How does a binder grip a helical surface where charged side chains lie among small and branched nonpolar ones? Covering the nonpolar groups releases water, but a charge stripped of water needs a partner. This is the problem posed to a nanobody (VHH) by a site on a DUF190 domain-containing protein from Pseudomonadota.

Target sequence: MTNDILMVRIYLSEADHGKRKTLMQEILTLLQDRHAVQGVTVFRGIAGFGANGEVRADDILRLNVDLPLVIEFFDEPKVAEAAIALLDDIVPGGHIVSWPAKRYGTTALPLKRS

Starting nanobody: QVQLQESGGGLVQPGGSLRLSCAASGSLSSNQLVGWYRQVPGKERELVATIRRSGGTYFADSARGRFTISRGNAKNTVYLQMNNLKPEDTAVYYCWSLNLAARDDETWGQGTQVTVSS

Computed backbone of the complex, before any changes:
């Protein structure tokens, strides 16, 4: 078992939509239903801007602020690349980035029995 | 369904180049991930490079900067261009594809030997 992994991040916003639901929901559903990766985390940004230059920021006076989202996962390169290939059909080009990394402790310590 | 056939392996001196070809018997348009593995005797196969149907590519650290991967235009062919070859690149190279509709639907070629020796 290798410690080499590929980290993957998908940059989108809360309001981005796929065909029938939010883009976030489409991505999570696809990855979960296909058992594509070991796990996924979604981070919600407190502020950001994209190509249109419009700054979006969390504001207590605005109820429906469309904030940045980052969906992150990692796995062995084969698995991560396969997951990206699934996403290529639904995520606009340029919104998926990846980089190589090492994971630590691939062998779990035994848990104490209660 | 898809059958893969490699060609282009051989003996080359350090610093030389080789171009591996992988021809598919069926359409690769349904296979969203295609790539190359290599195996040194006594070790596990290691991923070298992939190309997604969209054209996006991945390279292992050992290959990045020296190898390129591409698809043929009208053909069901994938190429691995290997430049600045080193003795450490000596291995059997396997073409590989994954049908993403069924994750367990992997296809492997027969392998082609690449030997880098002075």
């Amino acid at each position: 078992m290798t410690n080499d992994i590929l980290m993957v991040r998908i940059y989108l916003s809360e309001a981005d939509h796929g065909k029938r639901k939010t883009l976030m929901q489409e991505i999570l559903t696809l990855l979960q239903d296909r058992h594509a990766v070991q796990g996924v985390t979604v981070f919600r940004g407190i502020a950001g801007f994209g190509a249109n230059g419009e700054v979006r920021a969390d504001d207590i006076l605005r109820l429906n602020v469309d904030l940045p989202l980052v969906i992150e996962f990692f796995d062995e390169p084969k698995v991560a690349e396969a997951a990206i290939a699934l996403l290529d059909d639904i995520v606009p080009g340029g919104h998926i980035v990846s980089w190589p990394a090492k994971r630590y402790g691939t062998t779990a310590l035994p848990l104490k029995r209660s | 369904q898809v059958q893969l056939q490699e060609s282009g392996g051989g003996l080359v001196q350090p610093g030389g180049s080789l171009r591996l070809s992988c021809a598919a018997s069926g359409s690769l348009s349904s296979n969203q991930l295609v790539g190359w593995y290599r195996q040194v005797p006594g070790k596990e196969r290691e991923l070298v490079a992939t190309i997604r149907r969209s054209g996006g590519t991945y390279f292992a650290d050992s290959a990045r900067g020296r190898f390129t991967i591409s698809r043929g235009n009208a053909k069901n062919t994938v190429y691995l261009q290997m430049n600045n070859l080193k003795p450490e690149d000596t291995a059997v190279y396997y073409c590989w594809s994954l049908n993403l509709a069924a994750r367990d639907d992997e296809t492997w070629g027969q392998g082609t030997q690449v030997t880098v020796s002075s």

All structures and outcomes here are computed, not measured. Numbering runs sequentially along each chain rather than by an antibody scheme, and residues belong to the binder unless labelled as the target's. Each round modifies the parent, meaning the best design so far.

## Round 1: E106H

What does E106H in CDR3 do?

Result: The predicted effect is strongly negative. E106 forms a salt bridge with target K78, and the variant has no reliably modelled binding position. Histidine is mostly uncharged at neutral pH, so the lost charge pair is a likely cause.

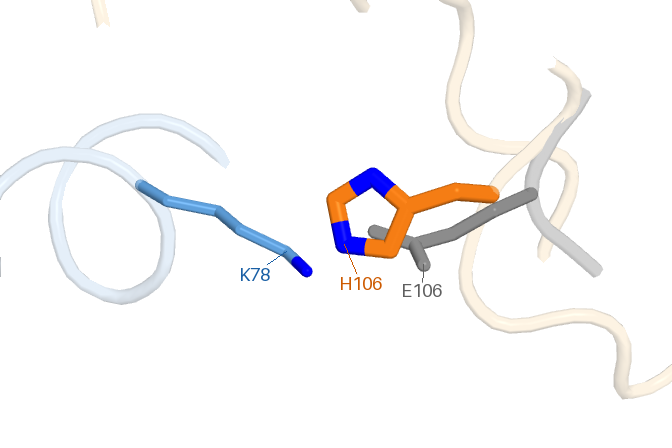
E106H laid onto the parent's pose near target K78, with the old side chain gray, the new one orange and target residues blue. Here and below, any dashes link polar atoms that lie close in one sampled model; a bond that most other predictions lack is treated as absent in the text.

## Round 2: L100F

How does the aromatic substitution L100F fare in CDR3?

Result: It is predicted to be very damaging. L100 rests against target A82, A85 and L86 and makes a backbone hydrogen bond to target R34. No convincing complex emerges with phenylalanine, whose rigid ring may fit this surface poorly.

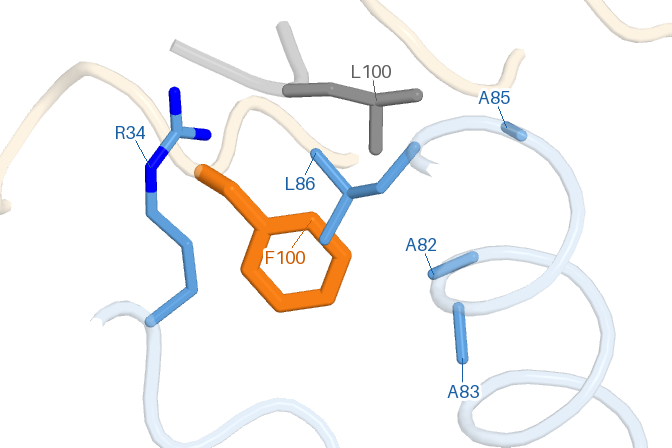
L100F among target R34, A82, A85 and L86.

## Round 3: S54T/Y58R/L100S

What follows from S54T/Y58R/L100S, spanning CDR2 and CDR3?

Result: A large negative effect is predicted, with no dependable pose. In the parent, S54 hydrogen-bonds to target D88, Y58 covers target L6, P77 and E81, and L100 supplies nonpolar packing. The blame cannot be divided among these changes.

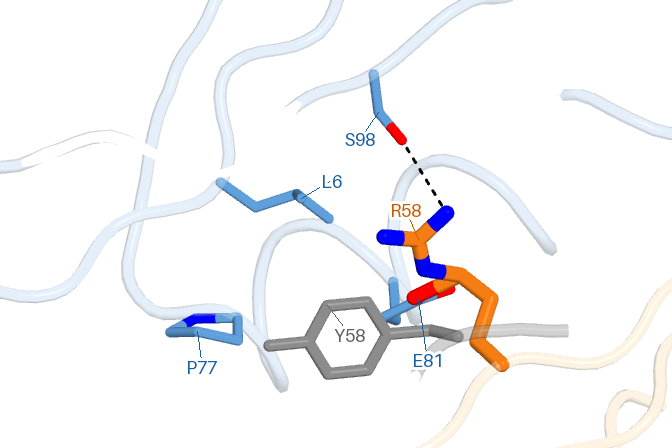
Y58R with target L6, P77, E81 and S98.

## Round 4: T50S/R52S/L100K

What if two CDR2 serines accompany a CDR3 lysine, in T50S/R52S/L100K?

Result: The combination is predicted to be severely damaging, and its placement is uncertain. T50 hydrogen-bonds to target E81, while R52 forms salt bridges with target E81 and D88. Serine lacks arginine's reach and charge, a plausible cause, though the other substitutions may contribute.

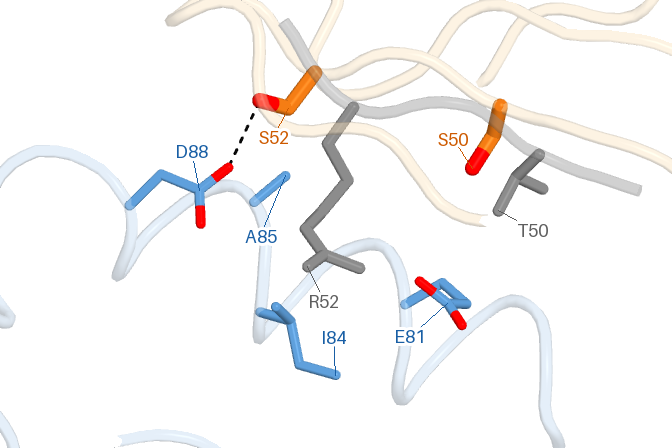
R52S and T50S near target E81, I84, A85 and D88.

## Round 5: Y58G

What happens when Y58G removes a CDR2 side chain?

Result: The predicted effect is sharply negative. Glycine offers nothing to replace the ring lying against target L6, P77 and E81, and it may also loosen the backbone. The variant cannot be placed with confidence.

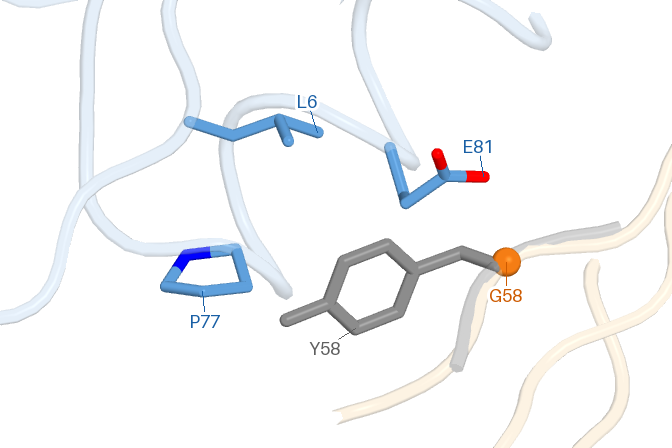
Y58G laid onto the parent's pose beside target L6, P77 and E81.

## Round 6: Y58Q

How does a polar side chain fare there, in Y58Q?

Result: This too is predicted to be very damaging, leaving no reliable pose. Glutamine can hydrogen-bond but lacks a broad, flat face, which suggests that the ring's packing against target L6 and P77 matters.

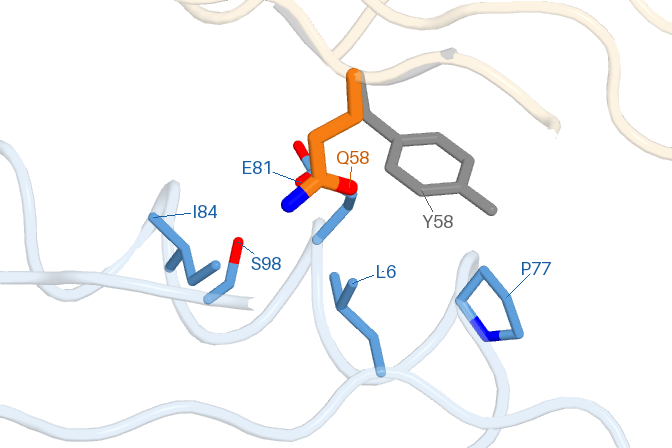
Y58Q laid onto the parent's pose near target L6, P77, E81 and I84.

## Round 7: A102N

What does A102N in CDR3 do?

Result: It is predicted to be advantageous, and it joins the parent. Neither alanine nor asparagine touches the target consistently here, so the contacts do not explain the gain.

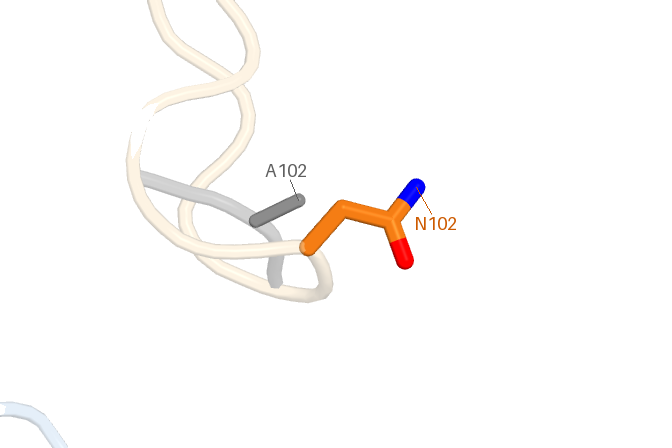
A102N, with no target residue close enough to draw.

## Round 8: R52W

How does the new parent respond to R52W in CDR2?

Result: The prediction is strongly negative, with no trustworthy pose. R52 lays its stem across target I84 and A85 and pairs its charge with target E81 and D88. Tryptophan offers nonpolar surface but no charge, probably leaving those carboxylates poorly compensated.

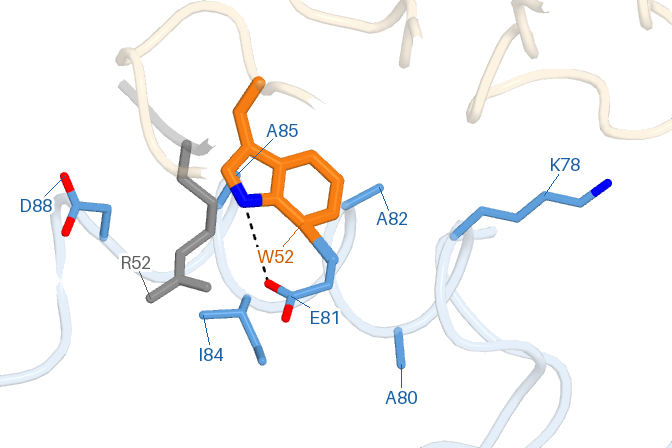
R52W among target E81, I84, A85 and D88.

## Round 9: L33V/R52M/W96Y

What comes of changing all three CDRs with L33V/R52M/W96Y?

Result: Severe damage is predicted, and the binding position is unresolved. In the parent, L33 touches target E81 and A82, and W96 leans on target K78. Both shrink, while methionine cannot make the salt bridges of R52. Any of these could matter.

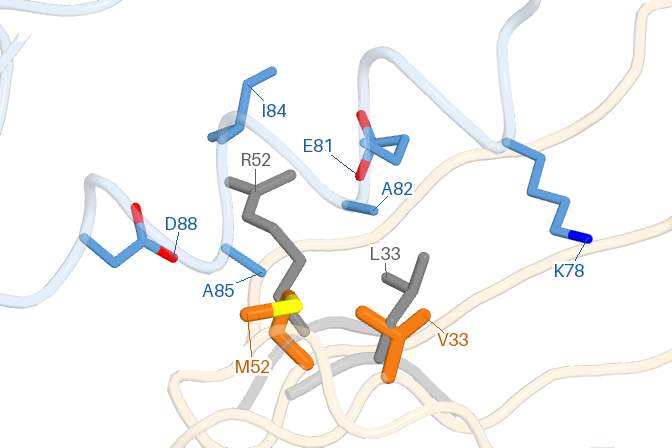
R52M and L33V laid onto the parent's pose near target E81, A82 and D88.

## Round 10: W96E/L100F/E106A

How does W96E/L100F/E106A fare, entirely within CDR3?

Result: Its predicted effect is heavily negative, and no credible complex is found. Target K78 loses both its tryptophan neighbour and its salt bridge partner E106. The set also includes L100F, already unfavorable alone, and the new glutamate does not rescue it.

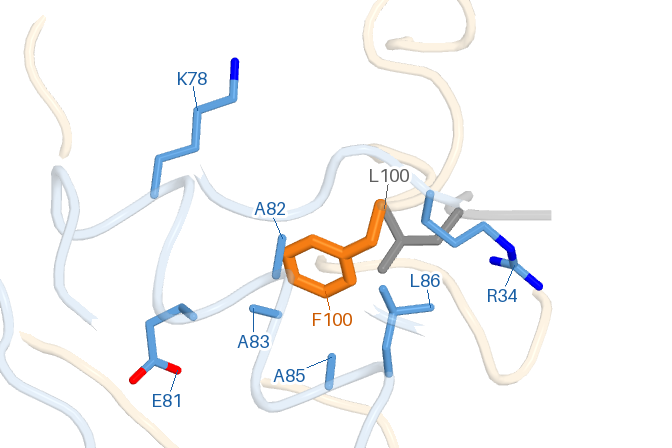
L100F laid onto the parent's pose near target R34, A82, A85 and L86.

## Round 11: S54A

What is the effect of S54A, which deletes a CDR2 hydroxyl?

Result: It is predicted to be very damaging. S54 sits against target D88 and hydrogen-bonds to it, whereas the alanine variant has no dependable pose. Since little else changes, that bond is probably important.

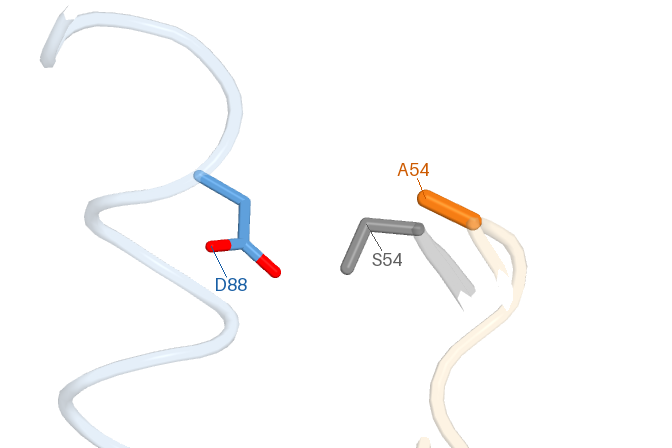
S54A laid onto the parent's pose beside target D88.

## Round 12: Q32V/R52L/L100M

What does Q32V/R52L/L100M do, with a nonpolar replacement in each CDR?

Result: The predicted effect is large and negative, with placement uncertain. Q32 has no lasting contact to lose, while L100 meets target R34 and A82. Removing the charge of R52 from target E81 and D88 is again a suspect, though it is not isolated here.

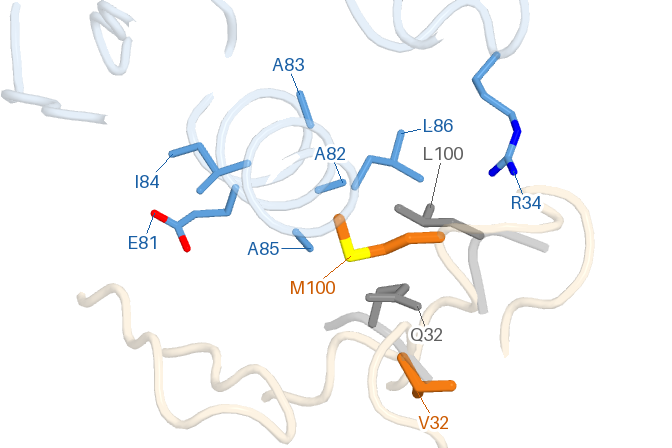
L100M and Q32V laid onto the parent's pose near target R34, A82, A85 and L86.

## Round 13: L33V/R52W/L100E

What about L33V/R52W/L100E?

Result: The trio is predicted to be highly damaging and yields no reliable complex. R52W, which removes the salt bridges to target E81 and D88, may suffice to explain this. L100E also puts negative charge near an acidic target helix.

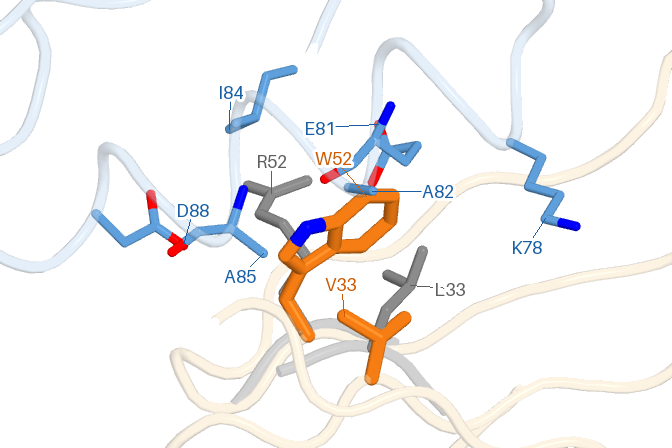
R52W and L33V laid onto the parent's pose near target E81, A82 and D88.

## Round 14: Q32L

How does Q32L fare in CDR1?

Result: The predicted effect is positive, so Q32L is carried forward with A102N. Neither glutamine nor leucine holds a steady target contact in these models, leaving the gain unexplained.

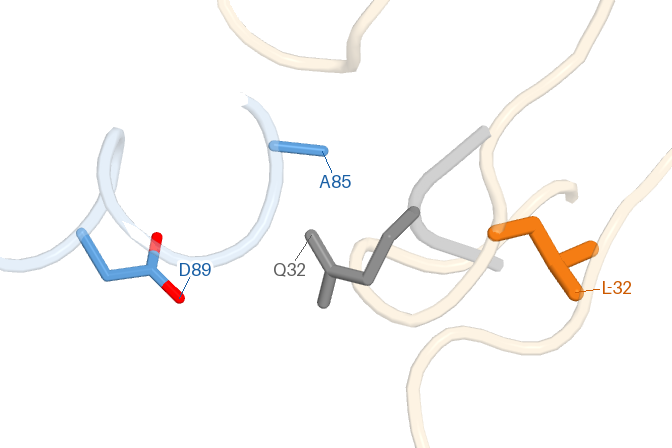
Q32L with target A85 and D89.

## Round 15: L98I

What happens when L98I swaps one isomer for another in CDR3?

Result: It is predicted to be damaging. L98 grazes target A82, while isoleucine makes no lasting contact. L32 gains packing against target L86, but L100 loses target A85, and R103 loses both its packing on target H35 and its hydrogen bond to that residue's backbone. Branching nearer the main chain may shift the loop.

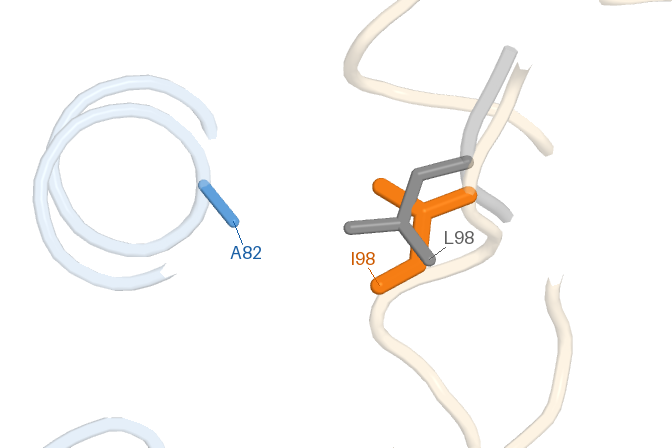
L98I beside target A82.

## Round 16: N31I/L100R/R103L

What follows from N31I/L100R/R103L, which alters CDR1 and moves a positive charge within CDR3?

Result: The set is predicted to be advantageous, and all three substitutions enter the parent. Where L100 lay against target A82 and A85, R100 makes a salt bridge with target D89 and a backbone hydrogen bond to target R34. R53 loses its own bridge to target D89. Position 103 trades target H35 for packing against target A36, and position 31 still has no steady contact.

L32 now covers target A82, A85 and L86, the patch that L100 occupies in the starting design. This may free position 100 for a charged role, although no single substitution can be credited.

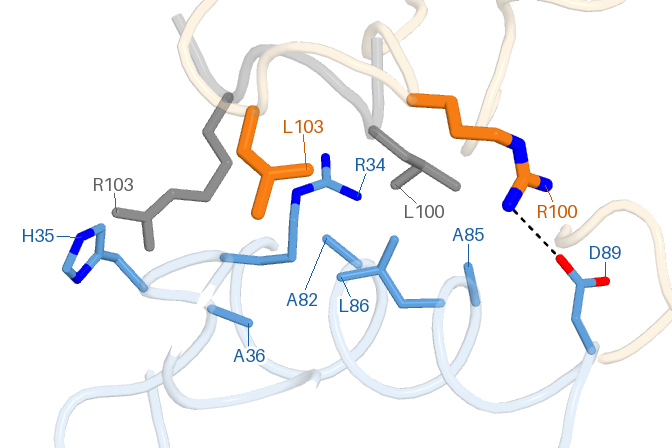
R103L and L100R among target R34, H35, A36 and D89.

## Round 17: Y58R

How does Y58R fare alone in CDR2 of this parent?

Result: A strongly negative effect is predicted, and the variant cannot be reliably positioned. Like glycine and glutamine, arginine seems unable to replace the aromatic ring against target L6, P77 and E81, despite the nearby negative charge.

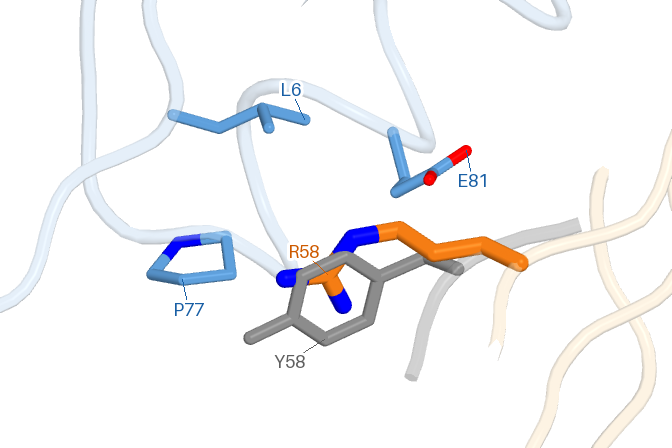
Y58R with target L6, P77 and E81.

## Round 18: L98V

What does shortening a CDR3 side chain with L98V do?

Result: It is predicted to be tolerated, with essentially no change, and the parent keeps L98. The faint contact with target A82 disappears, while L103 gains packing against target L86. Early branching is therefore not always costly here, though this parent differs from that of round 15.

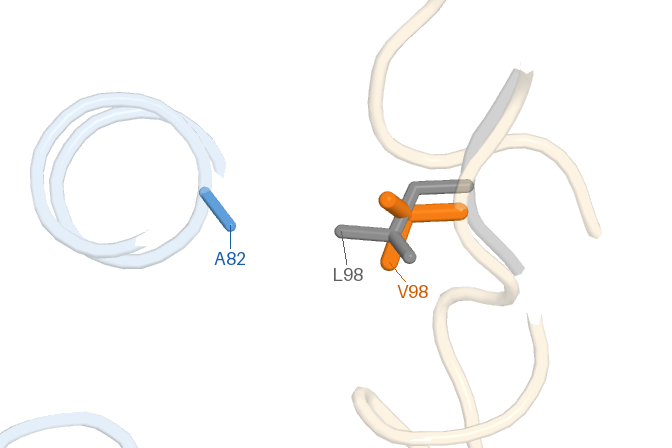
L98V beside target A82.

## Round 19: L32S/S54A/A101F

What is the effect of L32S/S54A/A101F, one substitution per CDR?

Result: It is predicted to be very damaging. S32 merely brushes target A85, where leucine covers target A82, A85 and L86. A54 still touches target D88 but loses the hydrogen bond, and F101, like alanine, only grazes target R34. R53 regains its bridge to target D89 and L98 settles against target A82, without making up the difference. The losses at positions 32 and 54 are plausible causes, but only S54A has been tested alone.

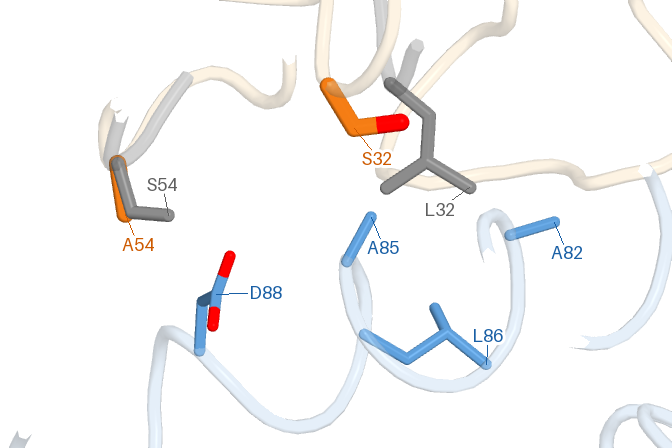
L32S and S54A near target A82, A85, L86 and D88.

## The best design

The best design comes from round 16 and carries N31I/Q32L/L100R/A102N/R103L. It is predicted to be far better than the start, with moderate confidence in the modelled interface.

Final sequence: QVQLQESGGGLVQPGGSLRLSCAASGSLSSILLVGWYRQVPGKERELVATIRRSGGTYFADSARGRFTISRGNAKNTVYLQMNNLKPEDTAVYYCWSLNRANLDDETWGQGTQVTVSS

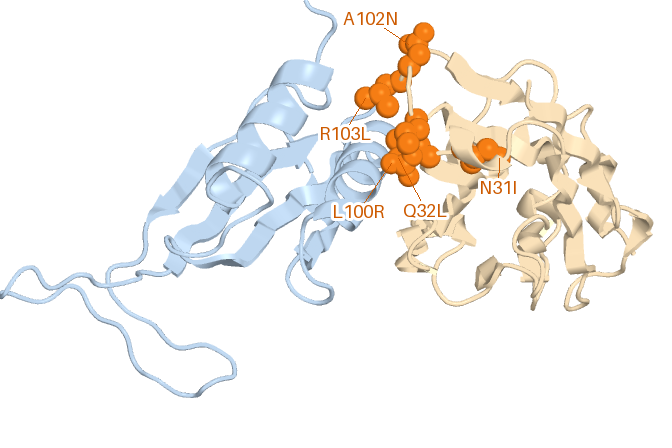
The whole final complex, with the target pale blue, the binder pale orange and side chains that differ from the start as orange spheres.

## What this target wants

The predictions favor specific partners for the target's charges: arginine at 52 for target E81 and D88, a serine hydroxyl at 54 for target D88, and glutamate at 106 for target K78. They also favor tyrosine at 58, lying over target L6, P77 and E81. Single substitutions support each of these choices.

The evidence is less direct for leucine at 32 covering target A82, A85 and L86, arginine at 100 pairing with target D89, and leucine at 103 against target A36, because these contacts arise together. L33, W96 and framework L47 add packing but are never varied alone. Framework D61 lies near the like charge of target D4, a possible liability that remains untested.

The predictions argue against removing the charge at 52 or 106, the hydroxyl at 54 or the ring at 58, and against phenylalanine at 100 or isoleucine at 98. They favor keeping those core contacts while exploring positions around them, such as 32 and 102.